Varying an antibody Fv against a Trichococcus AP2 domain protein

The starting design was an antibody Fv that sat against a helix and the neighbouring strands of an AP2 domain-containing protein from Trichococcus. All structures and outcomes here came from computation, and none was verified by experiment.

Target: MIFWLKSDKTNAEYTELNVYKRGILMGGISHHKDDDFWQWWVEGVGKKKTRKMYKEATEDEARRAVEYEI

Starting design: VH: QVQLKESGPGLVAPSQSLSITCTVSGLDIDDYSMNWVRQPPGKGLEWLGMITPTERISYNSTLKSRLSISKDNSKSQIFLKMNSLQTIDDARYYCVRLYSVEPSFDYWGQGTLVTVSA VL: QAVVTQESALTTSPGETVTLTCRSSTGAVTEDNYANWVQEKPDHLFTGLIGATSNRVPGVPARFSGSLIGDKAALTITGAQTEDEAIYFCALDYNRVWVFGGGTKLTVL

Here is the predicted structure of the unmutated complex.
């Protein structure tokens, strides 16, 4: 079972949603208000201190990208 | 212009290993799930496995013990290794993109024919 | 491993509507199986048509549509054309392990 929660990092300029599977944080999506794209990511992917970020044009596409990976 | 091109040995002796390379141009393989699919002569398609953007790998459950998939993003190449080939492994082997947002098998290579000499 | 079953062959005529089906041995096909449809033409020319049950790949003619009908995935060709004579494969995703069906040979006379 997966579920999405809005991150407490969300503010007027920046939206972040996190996805959990069996209560474990698996990844997320984010958007800066002036961007015409959404970013998505999966936990544990990327270099040691640098999260690897991917792009999709819409919130829905970013959600679906993460959900397929987890 | 997206192109997927498979390159393999053509002929393989029984019990030997197969190595096939898919060289990709016109897209960044780091962003897509890349798949291996085969078609034995006169038969249907058999999915072999895939490697995702986050480098998770999944395999056909009946062939898993003989398969290894990897990629080199810097060379834009995906690799298939299959061990212990027999004549039942005769097929055309294809490199295929899965666009995971759909998901859809939208770009197919031309395939490379592999024959295991009996 | 699951078995994915399709009609072996179907015959239609230009202008007719034809529906191809895709059945799972494990039960009803759902949206979680992300049903795909792929067309094979001579010589070994593969074209993706549909992903995620109903999403048309860009550039695919609108006469091709995908759906769930009862317990099966379905590909419907509304107004079949002679160039639609081909072999059609479906594929189902079982938790990131894909299985192709045996293929349906569509003849358009």
């Amino acid at each position: 079972m997966i579920f999405w929660l809005k991150s407490d990092k969300t503010n007027a300029e920046y939206t972040e949603l996190n996805v959990y599977k069996r209560g474990i944080l698996m990844g997320g999506i984010s958007h800066h208000k002036d961007d015409d794209f959404w970013q998505w990511w999966v936990e544990g992917v990327g270099k040691k201190k640098t999260r690897k970020m991917y792009k999709e044009a819409t919130e829905d596409e970013a959600r679906r990208a993460v959900e397929y990976e987890i | 212009q997206v192109q997927l091109k498979e390159s393999g040995p053509g002929l393989v002796a029984p019990s030997q290993s197969l190595s096939i390379t898919c060289t990709v141009s016109g897209l960044d393989i780091d962003d897509y799930s890349m798949n291996w699919v085969r078609q034995p002569p006169g038969k249907g398609l058999e999915w072999l496995g895939m490697i995702t953007p986050t480098e998770r790998i999944s395999y056909n459950s009946t062939l898993k013990s003989r398969l290894s998939i990897s990629k080199d993003n810097s060379k834009s190449q995906i690799f298939l290794k299959m061990n212990s080939l027999q004549t039942i492994d005769d097929a055309r082997y294809y490199c295929v993109r899965l666009y995971s947002v759909e998901p859809s098998f939208d770009y197919w290579g031309q395939g490379t024919l592999v024959t295991v000499s009996a | 491993q699951a078995v994915v079953t399709q009609e072996s062959a179907l015959t239609t005529s230009p202008g007719e509507t034809v529906t191809l089906t895709c059945r799972s041995s494990t039960g009803a096909v759902t949206e979680d199986n992300y049903a795909n449809w792929v067309q094979e033409k001579p010589d070994h020319l593969f074209t993706g048509l549909i992903g995620a049950t109903s999403n048309r790949v860009p550039g695919v003619p609108a006469r091709f549509s995908g759906s769930l009908i009862g317990d099966k995935a379905a590909l419907t060709i509304t107004g079949a054309q002679t160039e639609d004579e081909a072999i059609y494969f479906c594929a189902l995703d079982y938790n990131r392990v894909w299985v192709f069906g045996g293929g349906t040979k569509l003849t358009v006379l």

Numbering runs sequentially along each chain; binder residues are marked VH or VL, and unmarked residues are the target's. The Fv gathered around Y68 on the helix, with VH M50, CDR-H3 and VL Y34 packed against it and CDR-L3 supplying hydrogen bonds. CDR-H2 bridged E69 and the strand residues V42 and Y54, while CDR-H1 reached K52. Each variant was built on the current lead, initially this design, and compared with it.

The first variant was VL D93→F, replacing an aspartate hydrogen-bonded to Y68. The predicted consequence was greatly weakened binding, and the Fv could no longer be placed reliably. Phenylalanine is bulky and cannot make that bond, and either property may have mattered.

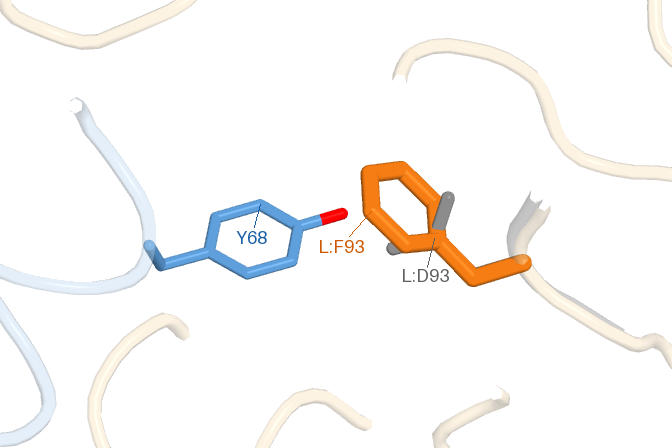
VL D93→F beside target Y68, overlaid on the earlier pose, with the old side chain gray, the new one orange and the target blue. These views use one predicted model apiece and draw its polar contacts as dashes; a bond that most other predictions lack is treated as absent in the text.

VH E102→Y replaced a CDR-H3 glutamate that only grazed R64. With this swap, the computed verdict was improvement, and it became the current lead. The tyrosine packed against R64, as VH V101 now did too, although that valine lost its backbone bond to R64 and its contact with A65, and VH M50 left Y68. An aromatic ring probably offered the arginine a better surface than a barely engaged carboxylate.

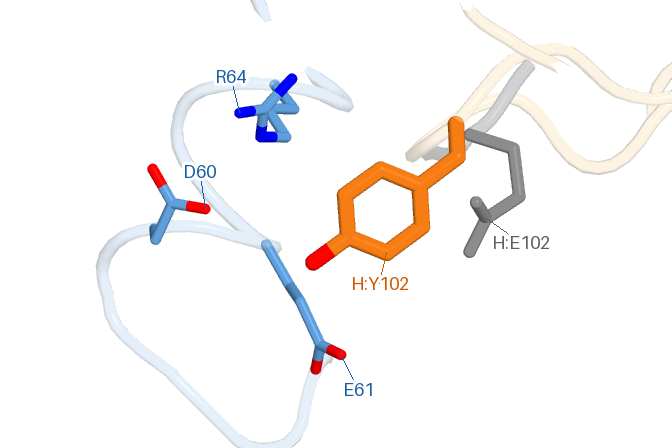
VH E102→Y with target D60, E61 and R64.

VL D93→F/R96→N/W98→V changed three CDR-L3 residues hydrogen-bonded to Y68, the arginine through the target backbone. Predicted binding afterwards was sharply reduced, with no dependable pose. The phenylalanine had already done this alone, so little could be learned about the other swaps.

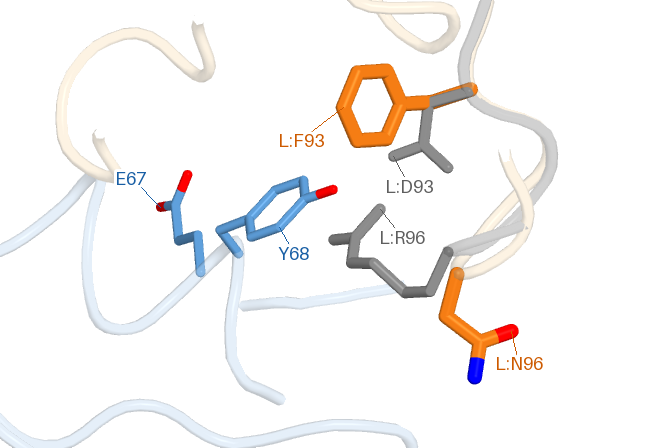
VL R96→N and D93→F, overlaid on the earlier pose, with target E67 and Y68.

VL Y34→F removed the hydroxyl from a CDR-L1 ring lying against Y68. Relative to the current lead, the modelled interaction was neither stronger nor weaker, and the swap was not kept. Phenylalanine made the same contact, suggesting that the hydroxyl added little.

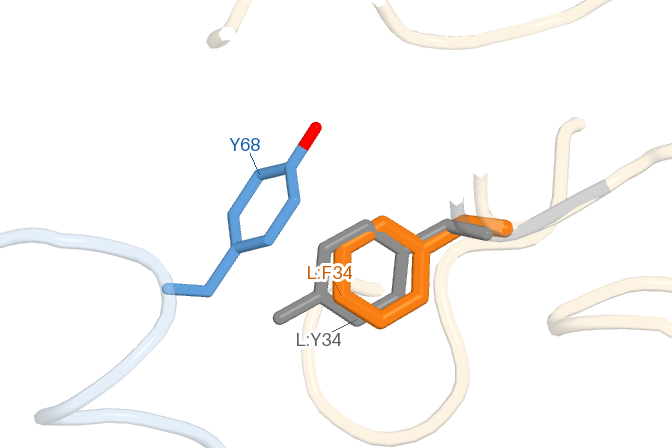
VL Y34→F beside target Y68.

VL D93→L returned to the aspartate bonded to Y68. The consequence was a large predicted loss of binding, again without a trustworthy pose. Leucine is much closer to aspartate in shape, so lost polarity now seemed a likelier explanation than bulk alone.

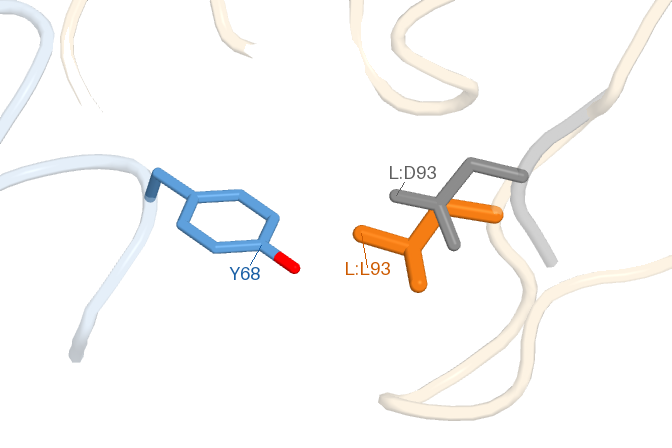
VL D93→L beside target Y68.

VH D30→N neutralised the CDR-H1 aspartate that formed a salt bridge with K52. The computed verdict was essentially no change, and the lead stood. Asparagine merely brushed K52 and Y54, so the bridge was apparently worth little, as is common for ion pairs at an interface's edge.

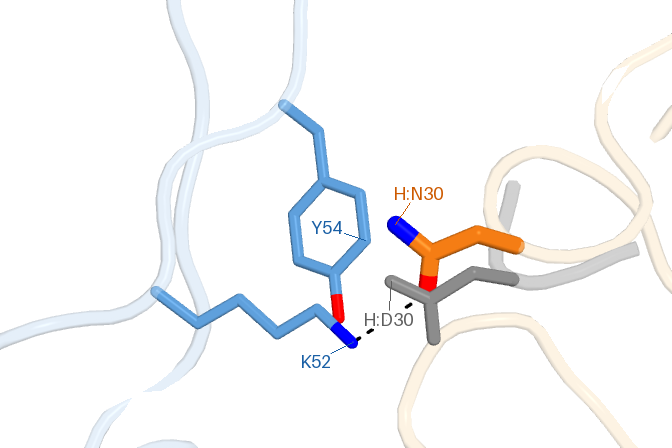
VH D30→N with target K52 and Y54.

VH P53→G replaced a CDR-H2 proline that rested on Y54 and E69 and made a backbone hydrogen bond to Y54. Binding was tentatively predicted to be unchanged, so proline stayed. Glycine gave up the packing but kept the backbone bond, which may be the more useful contact.

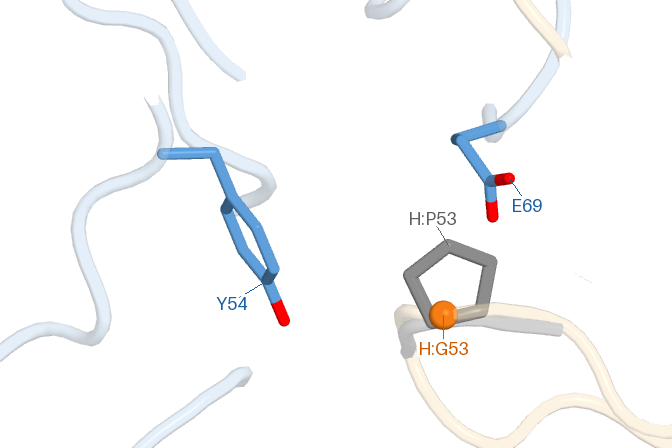
VH P53→G with target Y54 and E69.

The next variant combined VH S33→Q/L98→Q with VL R96→G. The serine had been just within reach of E69, the leucine lay against Y68, and the arginine both packed on Y68 and bonded to its backbone. The predicted interaction was far weaker than the lead's, and no convincing pose emerged. Stripping packing from around Y68 was a plausible cause, but the swaps could not be separated.

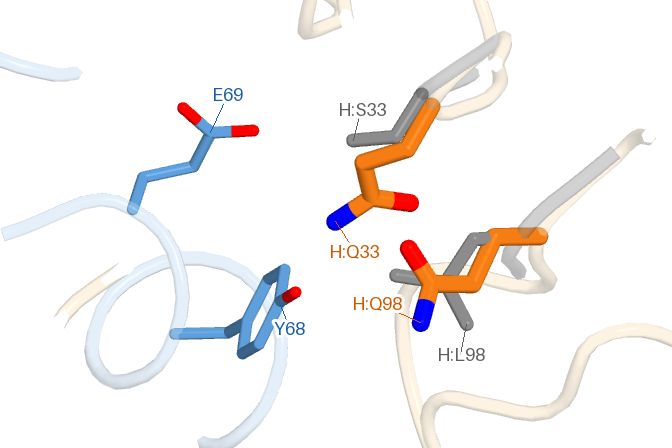
VH S33→Q and L98→Q with target Y68 and E69.

VH T52→L exchanged a CDR-H2 threonine hydrogen-bonded to E69. The predicted consequence was strengthened binding, and this became the current lead. Leucine packed against both Y68 and E69, while VH M50 regained Y68 and VL R96 regained a bond to the E67 backbone. The added nonpolar contact along the helix seemed to outweigh the lost hydrogen bond.

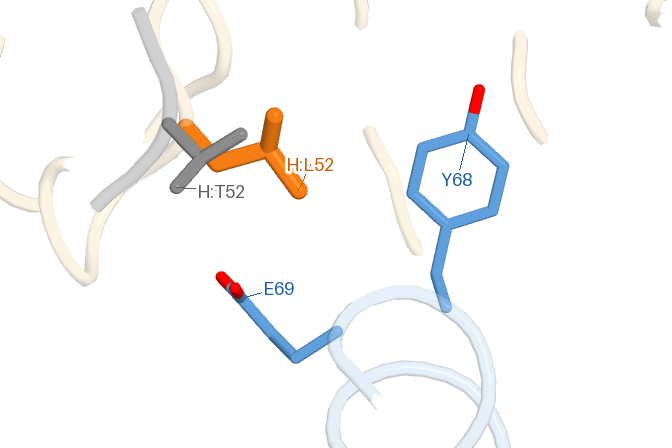
VH T52→L with target Y68 and E69.

VH T54→N/L98→F/V101→Q altered three packing residues. The threonine had nestled among V42, V45 and Y54 and bonded to E69, the leucine touched Y68, and the valine lay against E56, E61, R64 and A65. The computed verdict was severe impairment, with no reliable placement. Each swap changed the shape of a fitted side chain, and any could have been responsible.

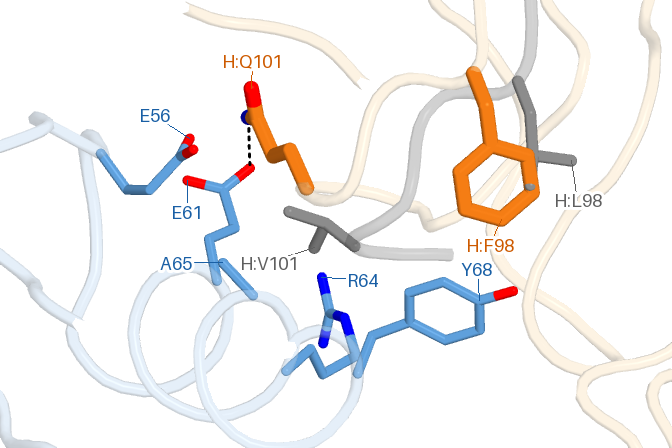
VH V101→Q and L98→F with target E56, E61, R64, A65 and Y68.

VH L52→T/S100→P with VL D93→N restored the earlier threonine and changed a serine lying against Y68 and the aspartate bonded to it. Predicted binding fell steeply, and the pose became uncertain. Threonine had supported a pose before, so suspicion fell on proline constraining CDR-H3, on the lost aspartate charge, or on both.

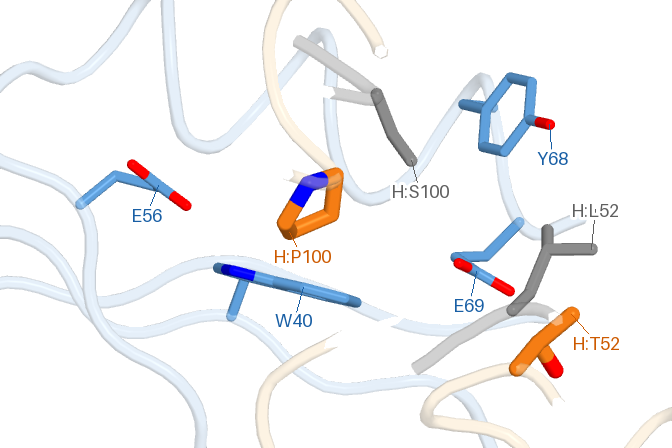
VH S100→P and L52→T with target W40, E56, Y68 and E69.

VH Y102→S shrank the tyrosine, which by now packed against E61 and R64. Relative to the current lead, the modelled interaction was weaker. Serine scarcely reached R64, much like the original glutamate, supporting the idea that the ring's broad contact was what helped.

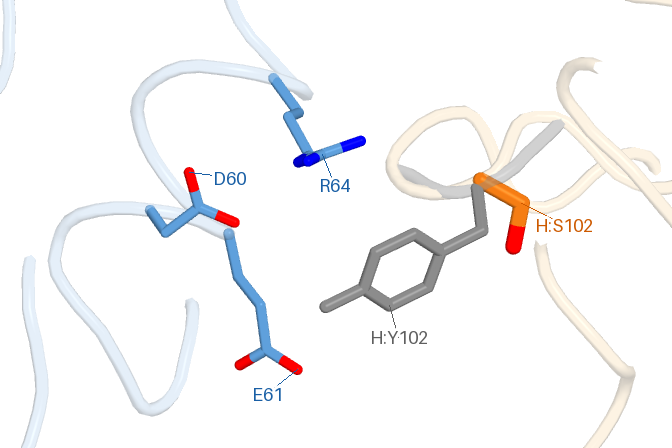
VH Y102→S with target D60, E61 and R64.

VH L98→Y/S100→F/V101→E replaced two residues touching Y68 and the valine lying between E56 and the helix. The predicted consequence was much weaker binding. Both new rings reached Y68, and the phenylalanine also met A65, but the glutamate sat close to the like-charged E61. VH Y99 lost its bond to E56, VH Y102 left R64 and VH P103 left Y68. Repulsion and crowding were both plausible, though neither was isolated.

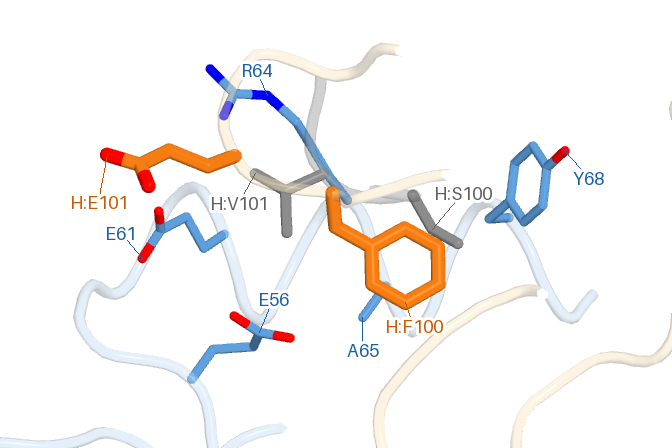
VH V101→E and S100→F with target E56, E61, R64, A65 and Y68, the old binder overlaid on the new pose.

VH D30→M/L98→I/P103→S changed the salt-bridge partner of K52 and two CDR-H3 residues packed on Y68. The computed verdict was heavy impairment. The Fv shifted, with methionine settling on G46, VH P53 leaving Y54, and neither new CDR-H3 residue holding a steady contact. Since the bridge had seemed dispensable, lost packing on Y68 was the likelier cause.

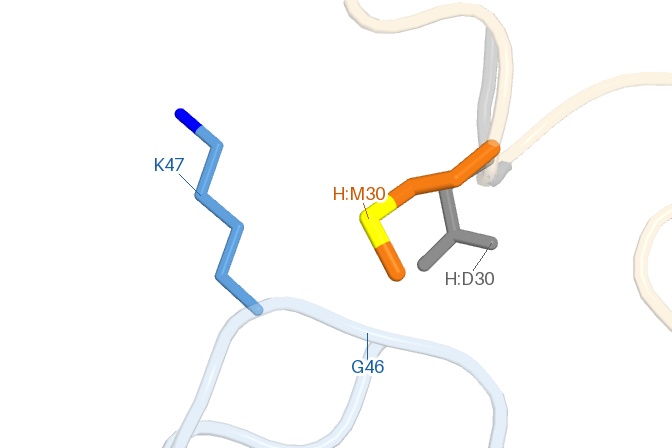
VH D30→M with target G46 and K47, the old binder overlaid on the new pose.

VH Y99→W enlarged a CDR-H3 tyrosine hydrogen-bonded to E56. Predicted binding afterwards was about the same, and tyrosine was retained. Tryptophan packed against E61 instead, and VL R96 lost its bond to E67; the new packing perhaps offset the lost bonds.

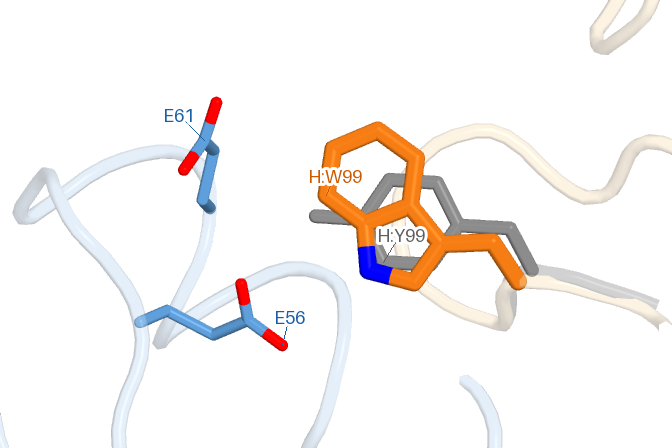
VH Y99→W with target E56 and E61.

VL D93→R reversed the charge of the aspartate bonded to Y68. The modelled interaction was weaker than the lead's, although a pose survived. The new arginine packed on Y68 and bonded to its backbone, while VL R96 gave up E67 and Y68 for the I70 backbone. Hydrogen bonding may explain why arginine fared better than leucine or phenylalanine, but it seemed to displace its neighbour.

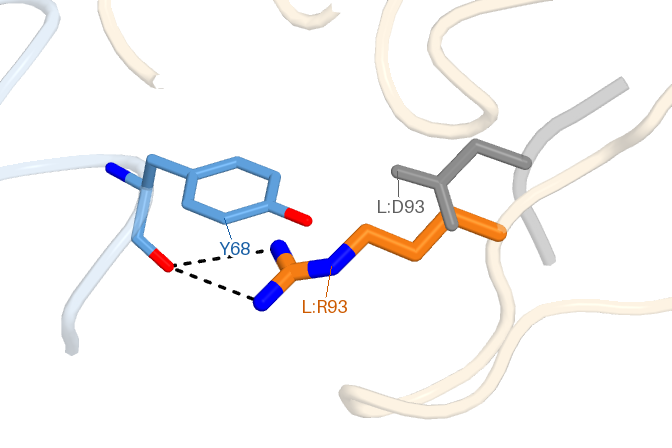
VL D93→R beside target Y68.

VH M34→Y/E55→G/S100→I changed two residues with no persistent target contact and the serine against Y68. The predicted consequence was stronger binding, and the variant became the current lead. Isoleucine reached W40, A65, Y68 and E69, spanning strand and helix, while the other two still made no steady contact. Filling that space was the most direct explanation, but indirect help from the other swaps could not be excluded.

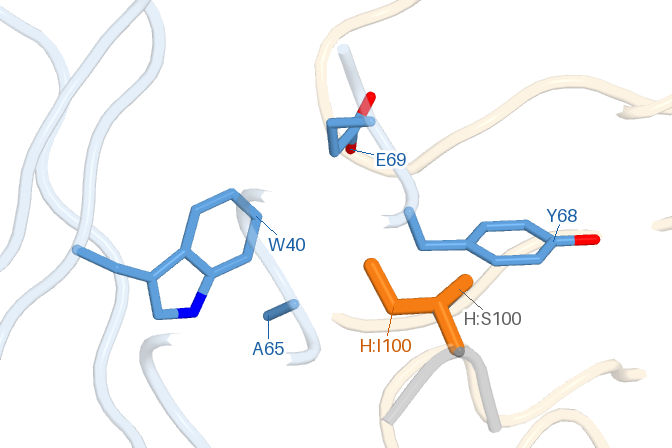
VH S100→I with target W40, A65, Y68 and E69.

That variant was the best overall. It carried VH M34→Y/T52→L/E55→G/S100→I/E102→Y with VL unchanged, had a confidently modelled interface, and was predicted to bind far better than the start.

Final design: VH: QVQLKESGPGLVAPSQSLSITCTVSGLDIDDYSYNWVRQPPGKGLEWLGMILPTGRISYNSTLKSRLSISKDNSKSQIFLKMNSLQTIDDARYYCVRLYIVYPSFDYWGQGTLVTVSA VL: QAVVTQESALTTSPGETVTLTCRSSTGAVTEDNYANWVQEKPDHLFTGLIGATSNRVPGVPARFSGSLIGDKAALTITGAQTEDEAIYFCALDYNRVWVFGGGTKLTVL

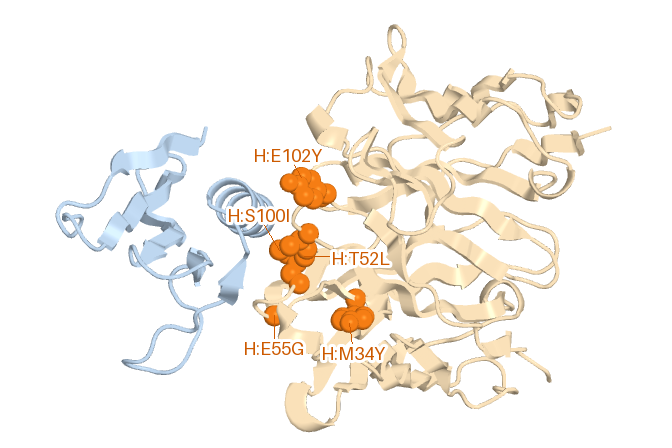
The final complex, with the target pale blue, the binder pale orange and side chains differing from the start as orange spheres.

The predictions favored a binder that enclosed Y68 with nonpolar packing while keeping the CDR-L3 hydrogen bonds to it. That meant aspartate at VL 93, leucine at VH 52 and, less certainly, isoleucine at VH 100 reaching toward W40. Tyrosine at VH 102 suited E61 and R64 better than serine or glutamate. VH T54, L98, V101 and P103 and VL R96 and W98 also carried the interface and seemed best left alone, though they were changed only in combinations. VH 30, 53 and 99 and VL 34 each tolerated a substitute without gain. The predictions argued against hydrophobic residues or arginine at VL 93, a small side chain at VH 102 and, tentatively, negative charge beside E61 or proline at VH 100.